The target is a discoidin domain-containing protein from Pedobacter, and the binder is a nanobody, a single antibody domain that reaches its target mainly through three loops, CDR1 to CDR3. Residues are numbered sequentially along each chain.

Target sequence: MNMKKVTLKHLVCSFMLLGSISASAQHITEGAKLTGEFPSSNPVENVSKLVDNNLSTKFCIRNVSAMWFKYELAAPVMVTKYTISSANDIPDRDPKAWVLQGSNDELKWKDLDVKKEEKFSSRRVTNTYEFPNTVAYKFYRLNVTESNGASFLQFSEWNLIK
Starting nanobody: QVQLVESGGGLVQAGASLRLSCAASGSIKNGRNDAFGWYRQAPGKQRELVAAIFLGDGNTNYADSVKGRFTISRDRAKNMVYLQMNSLKPEDTAVYYCNFRLPGAGSVEESWGQGTQVTVSS

The predicted pose of the binder on its target:
């Protein structure tokens, strides 16, 4: 387990980490493009809301409960962790099942993480998922295959974590 | 495996109408999230969705740039998908592709046609 014993170093690093964290977050989202297979039903609930770091905004689509979402990164990155955050209402619209996939050509996709029965404990809650991966991919695709009972699909955030 | 062949493209003047056809062959199960789509790609631009029709309930989805002008429809008996394009504009100039998507347990299978050129002159 990692160290809590460097409390003094944490204080000094906090000033430096705040600057570093901002720079790293901008690099991860800077140059990355997020697209979805279908546009949202309401234009203000478009895919950009999945990467705006705002749990109060969401992607929402009516009568589509299975679709993919895709990051194109500026360069290949080895990702081993991601987050999905629930939206503001109607938990039946939450993603239930998906396959996270990686590719470098958008033609062949490697299954990286498979979920079948996911639930979100509340509204605007963030779940973290880790998976083994040793390959840097330029494209990461969240292939949602099922919502939690509704014919809608919605969620507030999907982020890739280095 | 589904095969798709587009037809009906051509050169038209702005304001005109054109109907694209897509003949589908192969095994089609009509699952709720199975869909035919029309996509387009203009020179120097990425391929973009124009319209989709879902096989389970007939629900349709349109890009904002074509809403109210384009209509996707399906003749299930003939396995044909159509795109009626009204009030055509020069910015509608592109190669138009028919697409079939079949979401599976762990992947989405897609079939694409070869494309048909639509050119709208001003």
């Amino acid at each position: 387990m990692n160290m809590k014993k460097v409390t003094l170093k944490h204080l000094v690093c906090s000033f430096m980490l705040l600057g570093s964290i901002s720079a790293s977050a901008q690099h991860i989202t800077e140059g990355a493009k997020l697209t979805g297979e279908f546009p949202s039903s309401n234009p203000v609930e478009n895919v950009s809301k999945l990467v705006d770091n705002n749990l109060s905004t969401k992607f929402c689509i009516r009568n589509v409960s299975a679709m993919w979402f895709k990051y194109e990164l500026a360069a290949p990155v080895m990702v081993t962790k991601y987050t999905i955050s629930s939206a503001n209402d109607i938990p039946d619209r939450d993603p239930k099942a998906w396959v996270l996939q990686g590719s470098n050509d958008e033609l062949k996709w490697k299954d990286l993480d498979v979920k079948k029965e996911e639930k979100f404990s509340s509204r605007r809650v963030t779940n973290t998922y880790e998976f083994p991966n040793t390959v840097a991919y330029k494209f990461y695709r969240l292939n949602v295959t099922e919502s939690n009972g509704a014919s809608f699909l919605q969620f507030s955030e999907w982020n890739l974590i280095k | 495996q589904v095969q798709l062949v587009e037809s009906g493209g051509g050169l038209v003047q702005a304001g005109a109408s054109l109907r694209l056809s897509c003949a589908a062959s192969g095994s089609i199960k009509n699952g709720r999230n199975d869909a035919f789509g029309w996509y387009r790609q203009a020179p120097g631009k990425q391929r973009e969705l124009v319209a989709a029709i879902f096989l389970g309930d007939g629900n349709t989805n349109y890009a904002d740039s074509v809403k109210g002008r384009f209509t996707i429809s399906r003749d299930r008996a003939k396995n044909m998908v159509y795109l009626q394009m009204n009030s055509l504009k020069p910015e509608d100039t592109a190669v138009y592709y028919c697409n079939f998507r079949l979401p599976g347990a762990g992947s989405v299978e897609e079939s694409w046609g070869q494309g048909t050129q639509v050119t709208v002159s001003s």

Every structure and every outcome described here is computed, not measured, so whether any of these designs really binds is unknown.

The first trial makes the edit N to D at position 59, in CDR2. The variant is predicted to bind much more weakly than the parent sequence, which stays as it was. In the parent, the binder's N59 rests against the target's N63. Aspartate is almost the same size as asparagine but carries a negative charge, so the charge is the likelier problem. The model gives no reliable placement for the variant, so its new contacts can't be read.

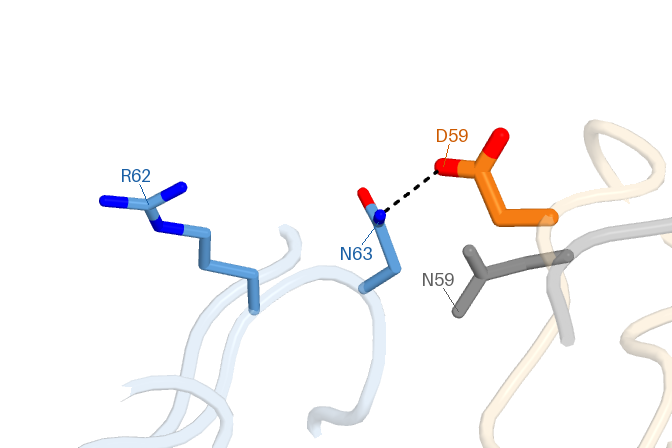
N59D in CDR2, with the old side chain in gray, the new one in orange and target residues R62 and N63 in blue. Only one of the repeated predictions is pictured each time, with dashes for its possible hydrogen bonds; a bond that most other predictions lack is treated as absent in the text.

Trial 2 makes the same kind of swap two residues along: N to D at position 61, also in CDR2. The modelled interface deteriorates badly, and the parent sequence is kept. N61 of the parent sits against the target's P39, a nonpolar residue. A charged side chain probably pays a cost for being buried there, where a neutral amide is tolerated. Again the variant has no dependable pose to check this against.

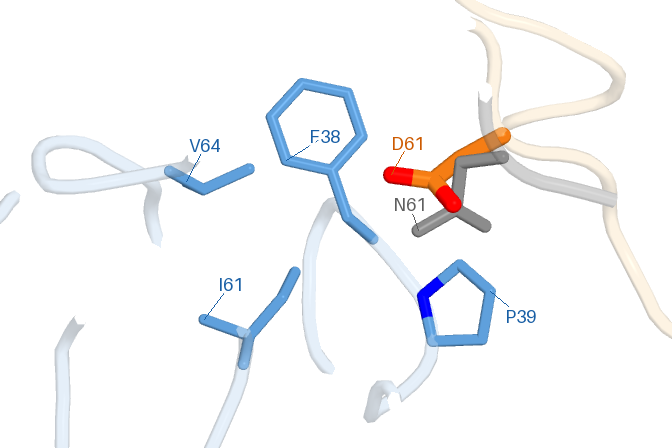
N61D in CDR2, near target residues F38, P39, I61 and V64.

Trial 3 moves to CDR3 with G to N at position 104. The edit is predicted to be deleterious, by a plain margin, and isn't carried forward. G104 only grazes the target's T145, so little direct contact is at stake. Asparagine puts a sizeable side chain where glycine has none, and that added bulk may disturb the loop. The variant's position is too uncertain to say more.

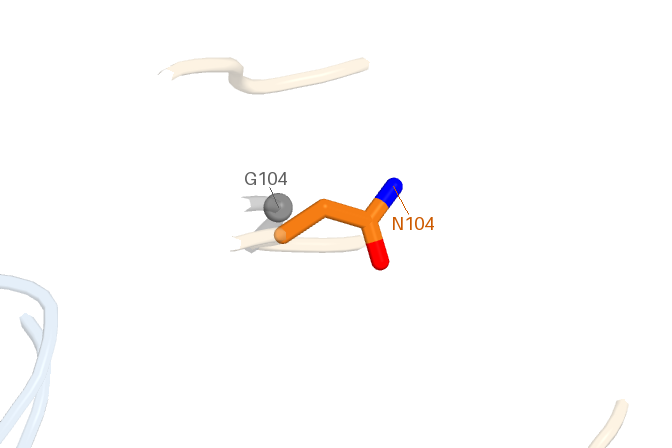
G104N in CDR3, with the variant laid onto the parent's pose.

Trial 4 stays in CDR3: P to A at position 103. Predicted binding is improved, and the variant becomes the new parent sequence. P103 had only a marginal contact with the target's A66, whereas A103 sits against T145. The whole nanobody also shifts. N33 of the binder gives up its hydrogen bond to the backbone of S65 and makes one to the backbone of T145, Q46 gains a hydrogen bond to E106, and N61 moves from P39 to F38. R32 loses its hydrogen bond to S65. Alanine is smaller than proline and leaves the backbone freer, which may let the loop settle differently.

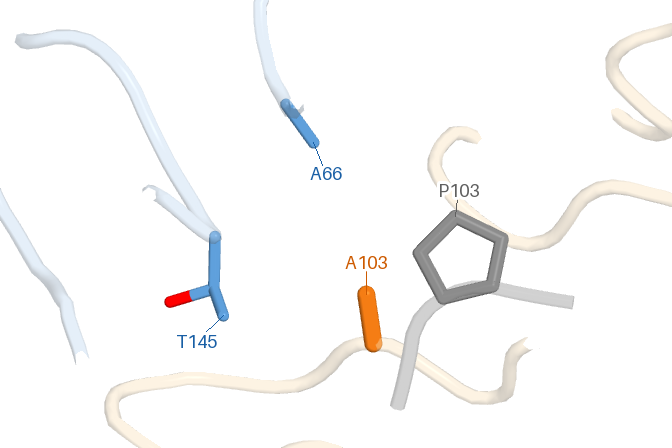
P103A in CDR3, with target residues A66 and T145.

In trial 5 the edit is R to E at position 101, in CDR3. The variant is predicted to bind far more weakly, so the parent sequence stands. R101 forms a salt bridge with the target's E37 and a hydrogen bond to the backbone of A66. Glutamate reverses the charge, so attraction to E37 should become repulsion. The model finds no trustworthy pose for the variant, which fits the loss of an important anchor.

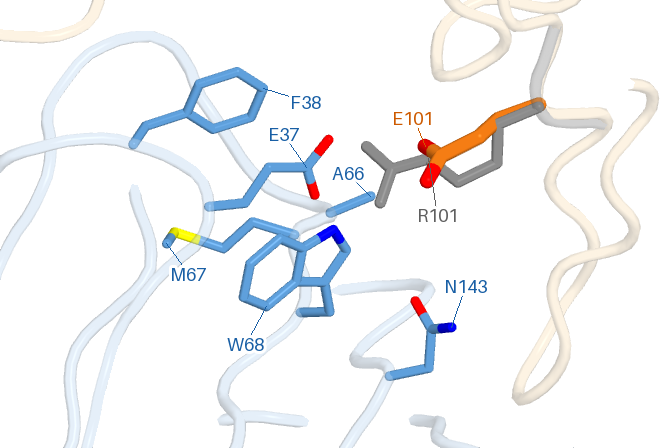
R101E in CDR3, laid onto the parent's pose, with target residues E37, F38, A66, M67, W68 and N143.

Trial 6 returns to CDR2 with N to L at position 59. The modelled interface again deteriorates heavily, and the parent sequence is unchanged. Leucine is close to asparagine in size but can't form hydrogen bonds through its side chain. Beside the polar N63 of the target, that is a plausible handicap. Taken with the aspartate variant, it suggests that this position wants a side chain both polar and neutral, though neither variant yields a pose that would show why.

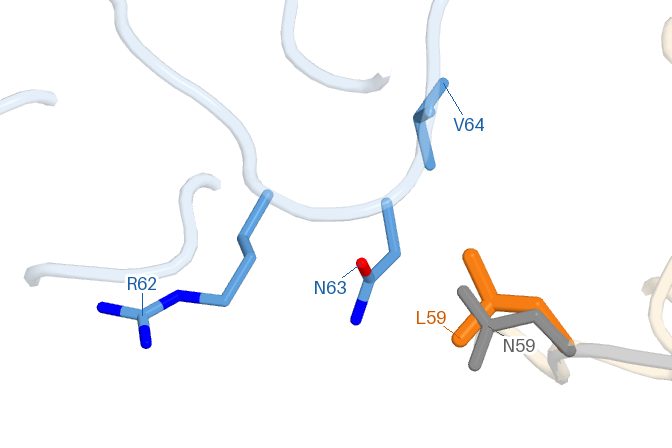
N59L in CDR2, laid onto the parent's pose, near target residues R62, N63 and V64.

Trial 7 enlarges an aromatic residue in CDR2: F to W at position 54. It is predicted to bind more weakly, and the parent sequence is retained. F54 lies against the target's F38 and V64. Tryptophan keeps both contacts and adds A66, yet a backbone hydrogen bond from the binder's G104 to T145 disappears. The larger ring may gain local contact at the expense of the fit elsewhere.

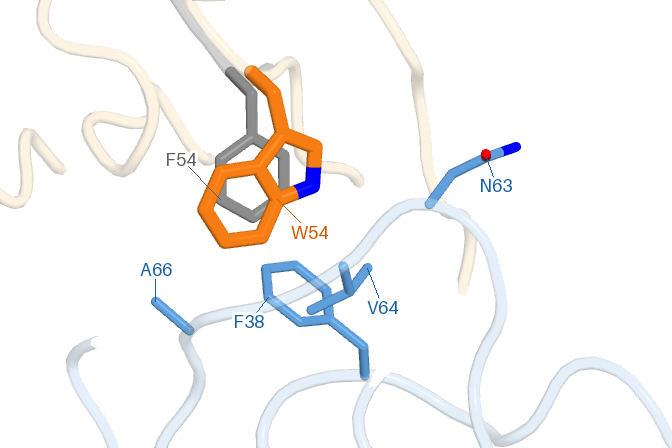
F54W in CDR2, with target residues F38, N63, V64 and A66.

Trial 8 makes the edit A to F at position 52, in CDR2. Predicted binding is greatly reduced, and the edit is dropped. A52 already touches the target's F38. One more aromatic ring beside a phenylalanine might sound attractive, but the side chain is much larger than alanine's and probably doesn't fit the space available. No convincing pose emerges for the variant.

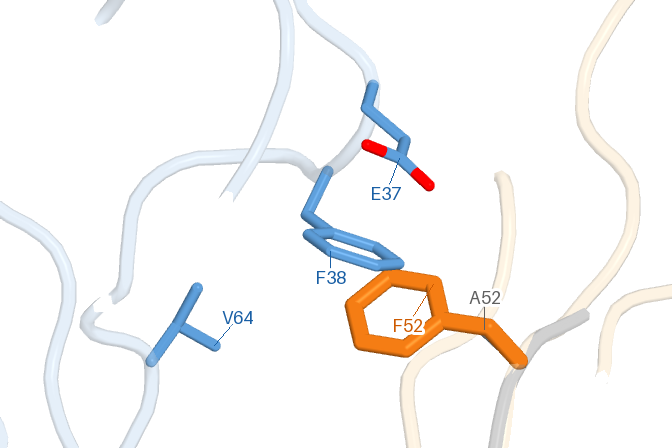
A52F in CDR2, laid onto the parent's pose, with target residues E37, F38 and V64.

In trial 9, D becomes S at position 57, also in CDR2. The edit is predicted to be deleterious, and the parent sequence remains. D57 makes only slight contact with the target's N63, and S57 makes none that lasts. The larger change is a shift of the nanobody: N33 now bonds to the backbones of S65 and A66 instead of T145, N61 returns to P39, Q46 loses E106 and A103 loses T145. Losing the negative charge may contribute, but the contacts don't show how.

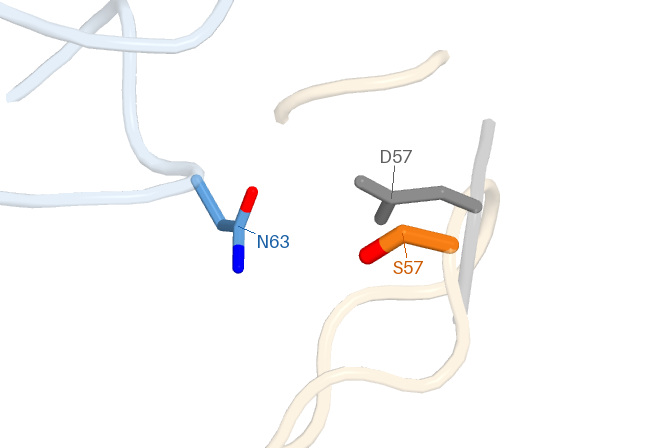
D57S in CDR2, near target residue N63.

Trial 10 tests G to D at position 106, in CDR3. The variant is predicted to bind much more weakly, and the parent sequence is kept. G106 uses its own backbone to hydrogen-bond the target's T145. Aspartate still has a backbone, but it adds bulk and charge at a point of close approach, which probably upsets that contact. The variant's pose is too unsure to confirm it.

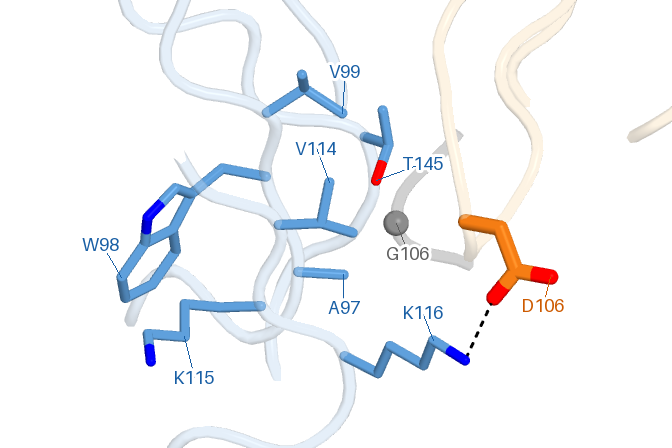
G106D in CDR3, with target residues A97, W98, V99, V114, K115, K116 and T145.

Trial 11 places a long, charged side chain next door: A to R at position 105, in CDR3. The modelled interface deteriorates, and the edit isn't adopted. A105 lightly touches A97, K116, T145 and E146 of the target. R105 forms salt bridges with E117 and E146, but it also lies close to K96, another positive charge. That repulsion may offset part of the gain, and new salt bridges evidently don't guarantee a better prediction.

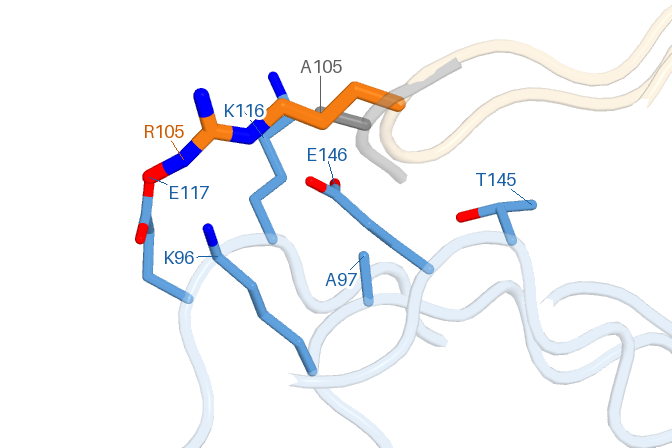
A105R in CDR3, with target residues K96, A97, K116, E117, T145 and E146.

Trial 12 changes a CDR1 residue, A to T at position 35. Predicted binding is improved, and T35 joins the parent sequence. Neither A35 nor T35 has a steady contact with the target, and the only recorded difference is a loss: R101's hydrogen bond to the backbone of A66. The contacts therefore don't explain the gain. An indirect effect within the nanobody is possible.

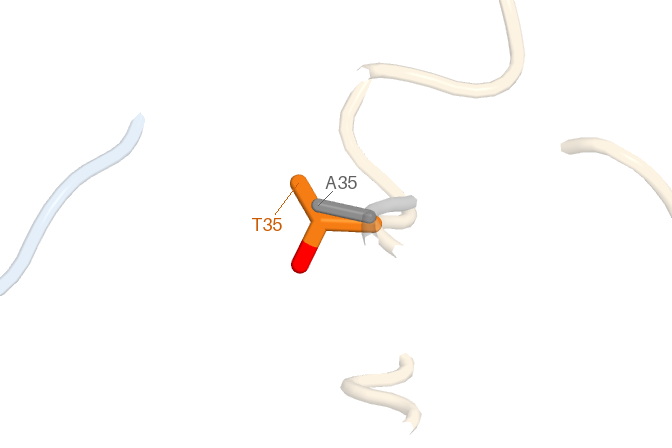
A35T in CDR1, at a position with no target residue close by.

Trial 13 shortens an acid in CDR3: E to D at position 110. The variant is predicted to bind more weakly, and E110 stays. Both side chains form a salt bridge with the target's R141, so charge alone isn't enough. Aspartate is one carbon shorter, and glutamate's extra reach may suit this pairing better.

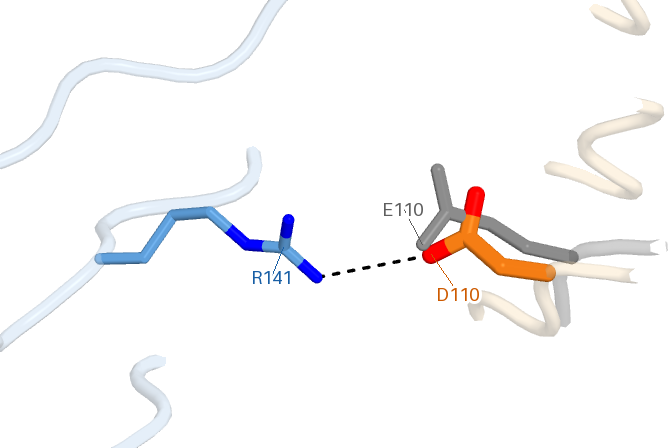
E110D in CDR3, opposite target residue R141.

In trial 14 the edit is S to R at position 107, in CDR3. It is predicted to be about neutral, and the parent sequence isn't replaced. Serine and arginine alike only skim V99 and T145 of the target. Q46's hydrogen bond to E106 is lost, with no clear effect overall. The extra length and charge seem to find no useful partner.

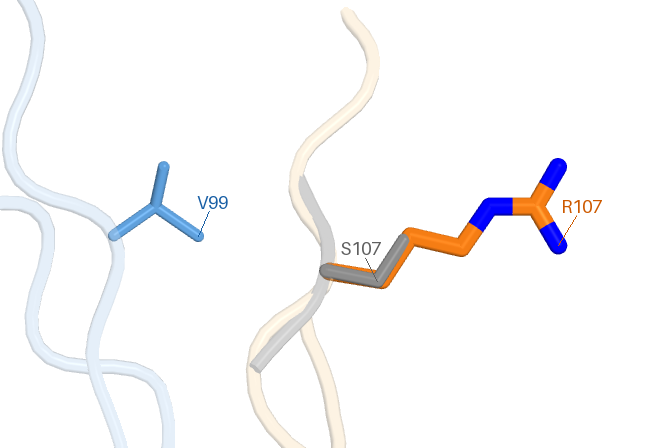
S107R in CDR3, near target residue V99.

Trial 15 makes the edit F to M at position 36, in CDR1. The modelled interface improves, and M36 is carried forward. Neither residue touches the target steadily. Around them, Y39 gains packing against E37 but loses a hydrogen bond to W68, while Q46 gains a hydrogen bond to K33 and L49 loses its contact with E37. This mixed exchange doesn't account for the improvement.

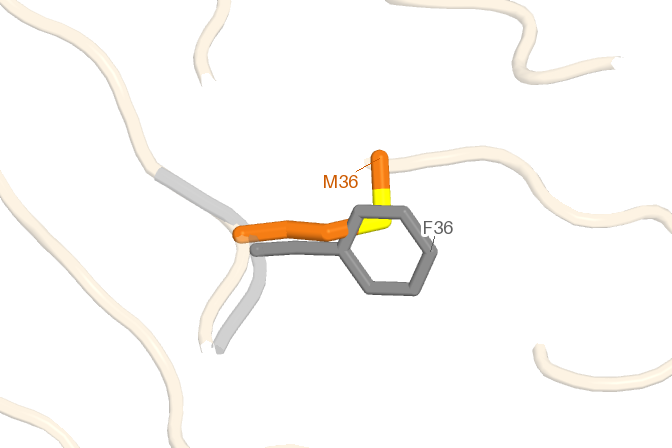
F36M in CDR1, at a position with no target residue close by.

Trial 16 comes back to position 104 in CDR3, this time with G to S. Predicted binding is essentially unchanged, so the parent sequence keeps its glycine. S104 grazes T145 much as G104 does, though Y39's packing on E37 and Q46's bond to K33 are lost. Serine is smaller than asparagine, which may be why it is tolerated better here.

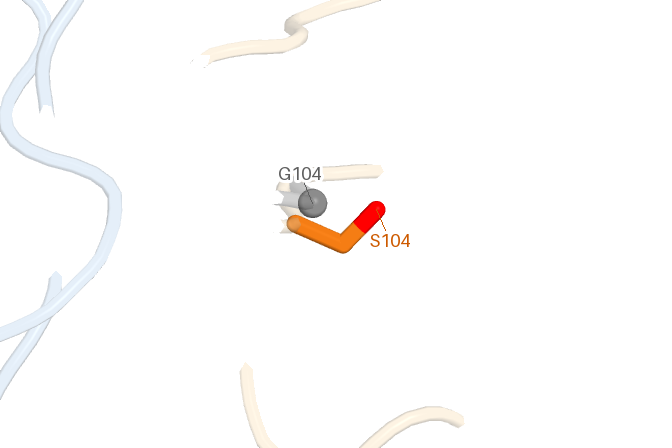
G104S in CDR3, at a position with no target residue close enough to be drawn.

The best design overall is therefore the parent sequence after trial 15, carrying P103A, A35T and F36M. It is predicted to bind far more tightly than the starting nanobody.

Best design: QVQLVESGGGLVQAGASLRLSCAASGSIKNGRNDTMGWYRQAPGKQRELVAAIFLGDGNTNYADSVKGRFTISRDRAKNMVYLQMNSLKPEDTAVYYCNFRLAGAGSVEESWGQGTQVTVSS

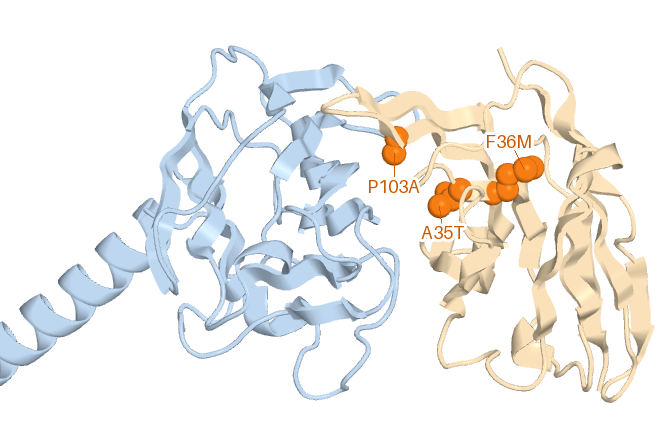
The whole complex, with the target in pale blue, the nanobody in pale orange and the side chains that differ from the start as orange spheres.

What does this target want from a binder? The predictions favor a CDR2 that sets small and aromatic side chains against the target's F38 and V64: alanine at 52 and phenylalanine at 54, since the larger residue tried at each did worse. Position 59 calls for a neutral, polar asparagine beside N63, as both a charged and a greasy replacement fail badly. Asparagine is also favored over aspartate at 61, near P39 and F38.

In CDR3, charges need to match their partners: a positive arginine at 101 for E37, and a negative glutamate at 110, with its full length, for R141. Position 106 favors glycine, whose backbone bonds to T145, and 104 tolerates serine but not asparagine. Alanine at 103 is favored over proline. In CDR1, N33 links the binder to S65, A66 and T145, though no trial tests it.

The things to avoid are reversed charges, bulk in tight places, and the assumption that an added contact must help: F54W and A105R both gain contacts and still fare worse. Finally, A35T and F36M are predicted to help without touching the target, so positions behind the interface deserve trials too, even when the reason for a gain stays unclear.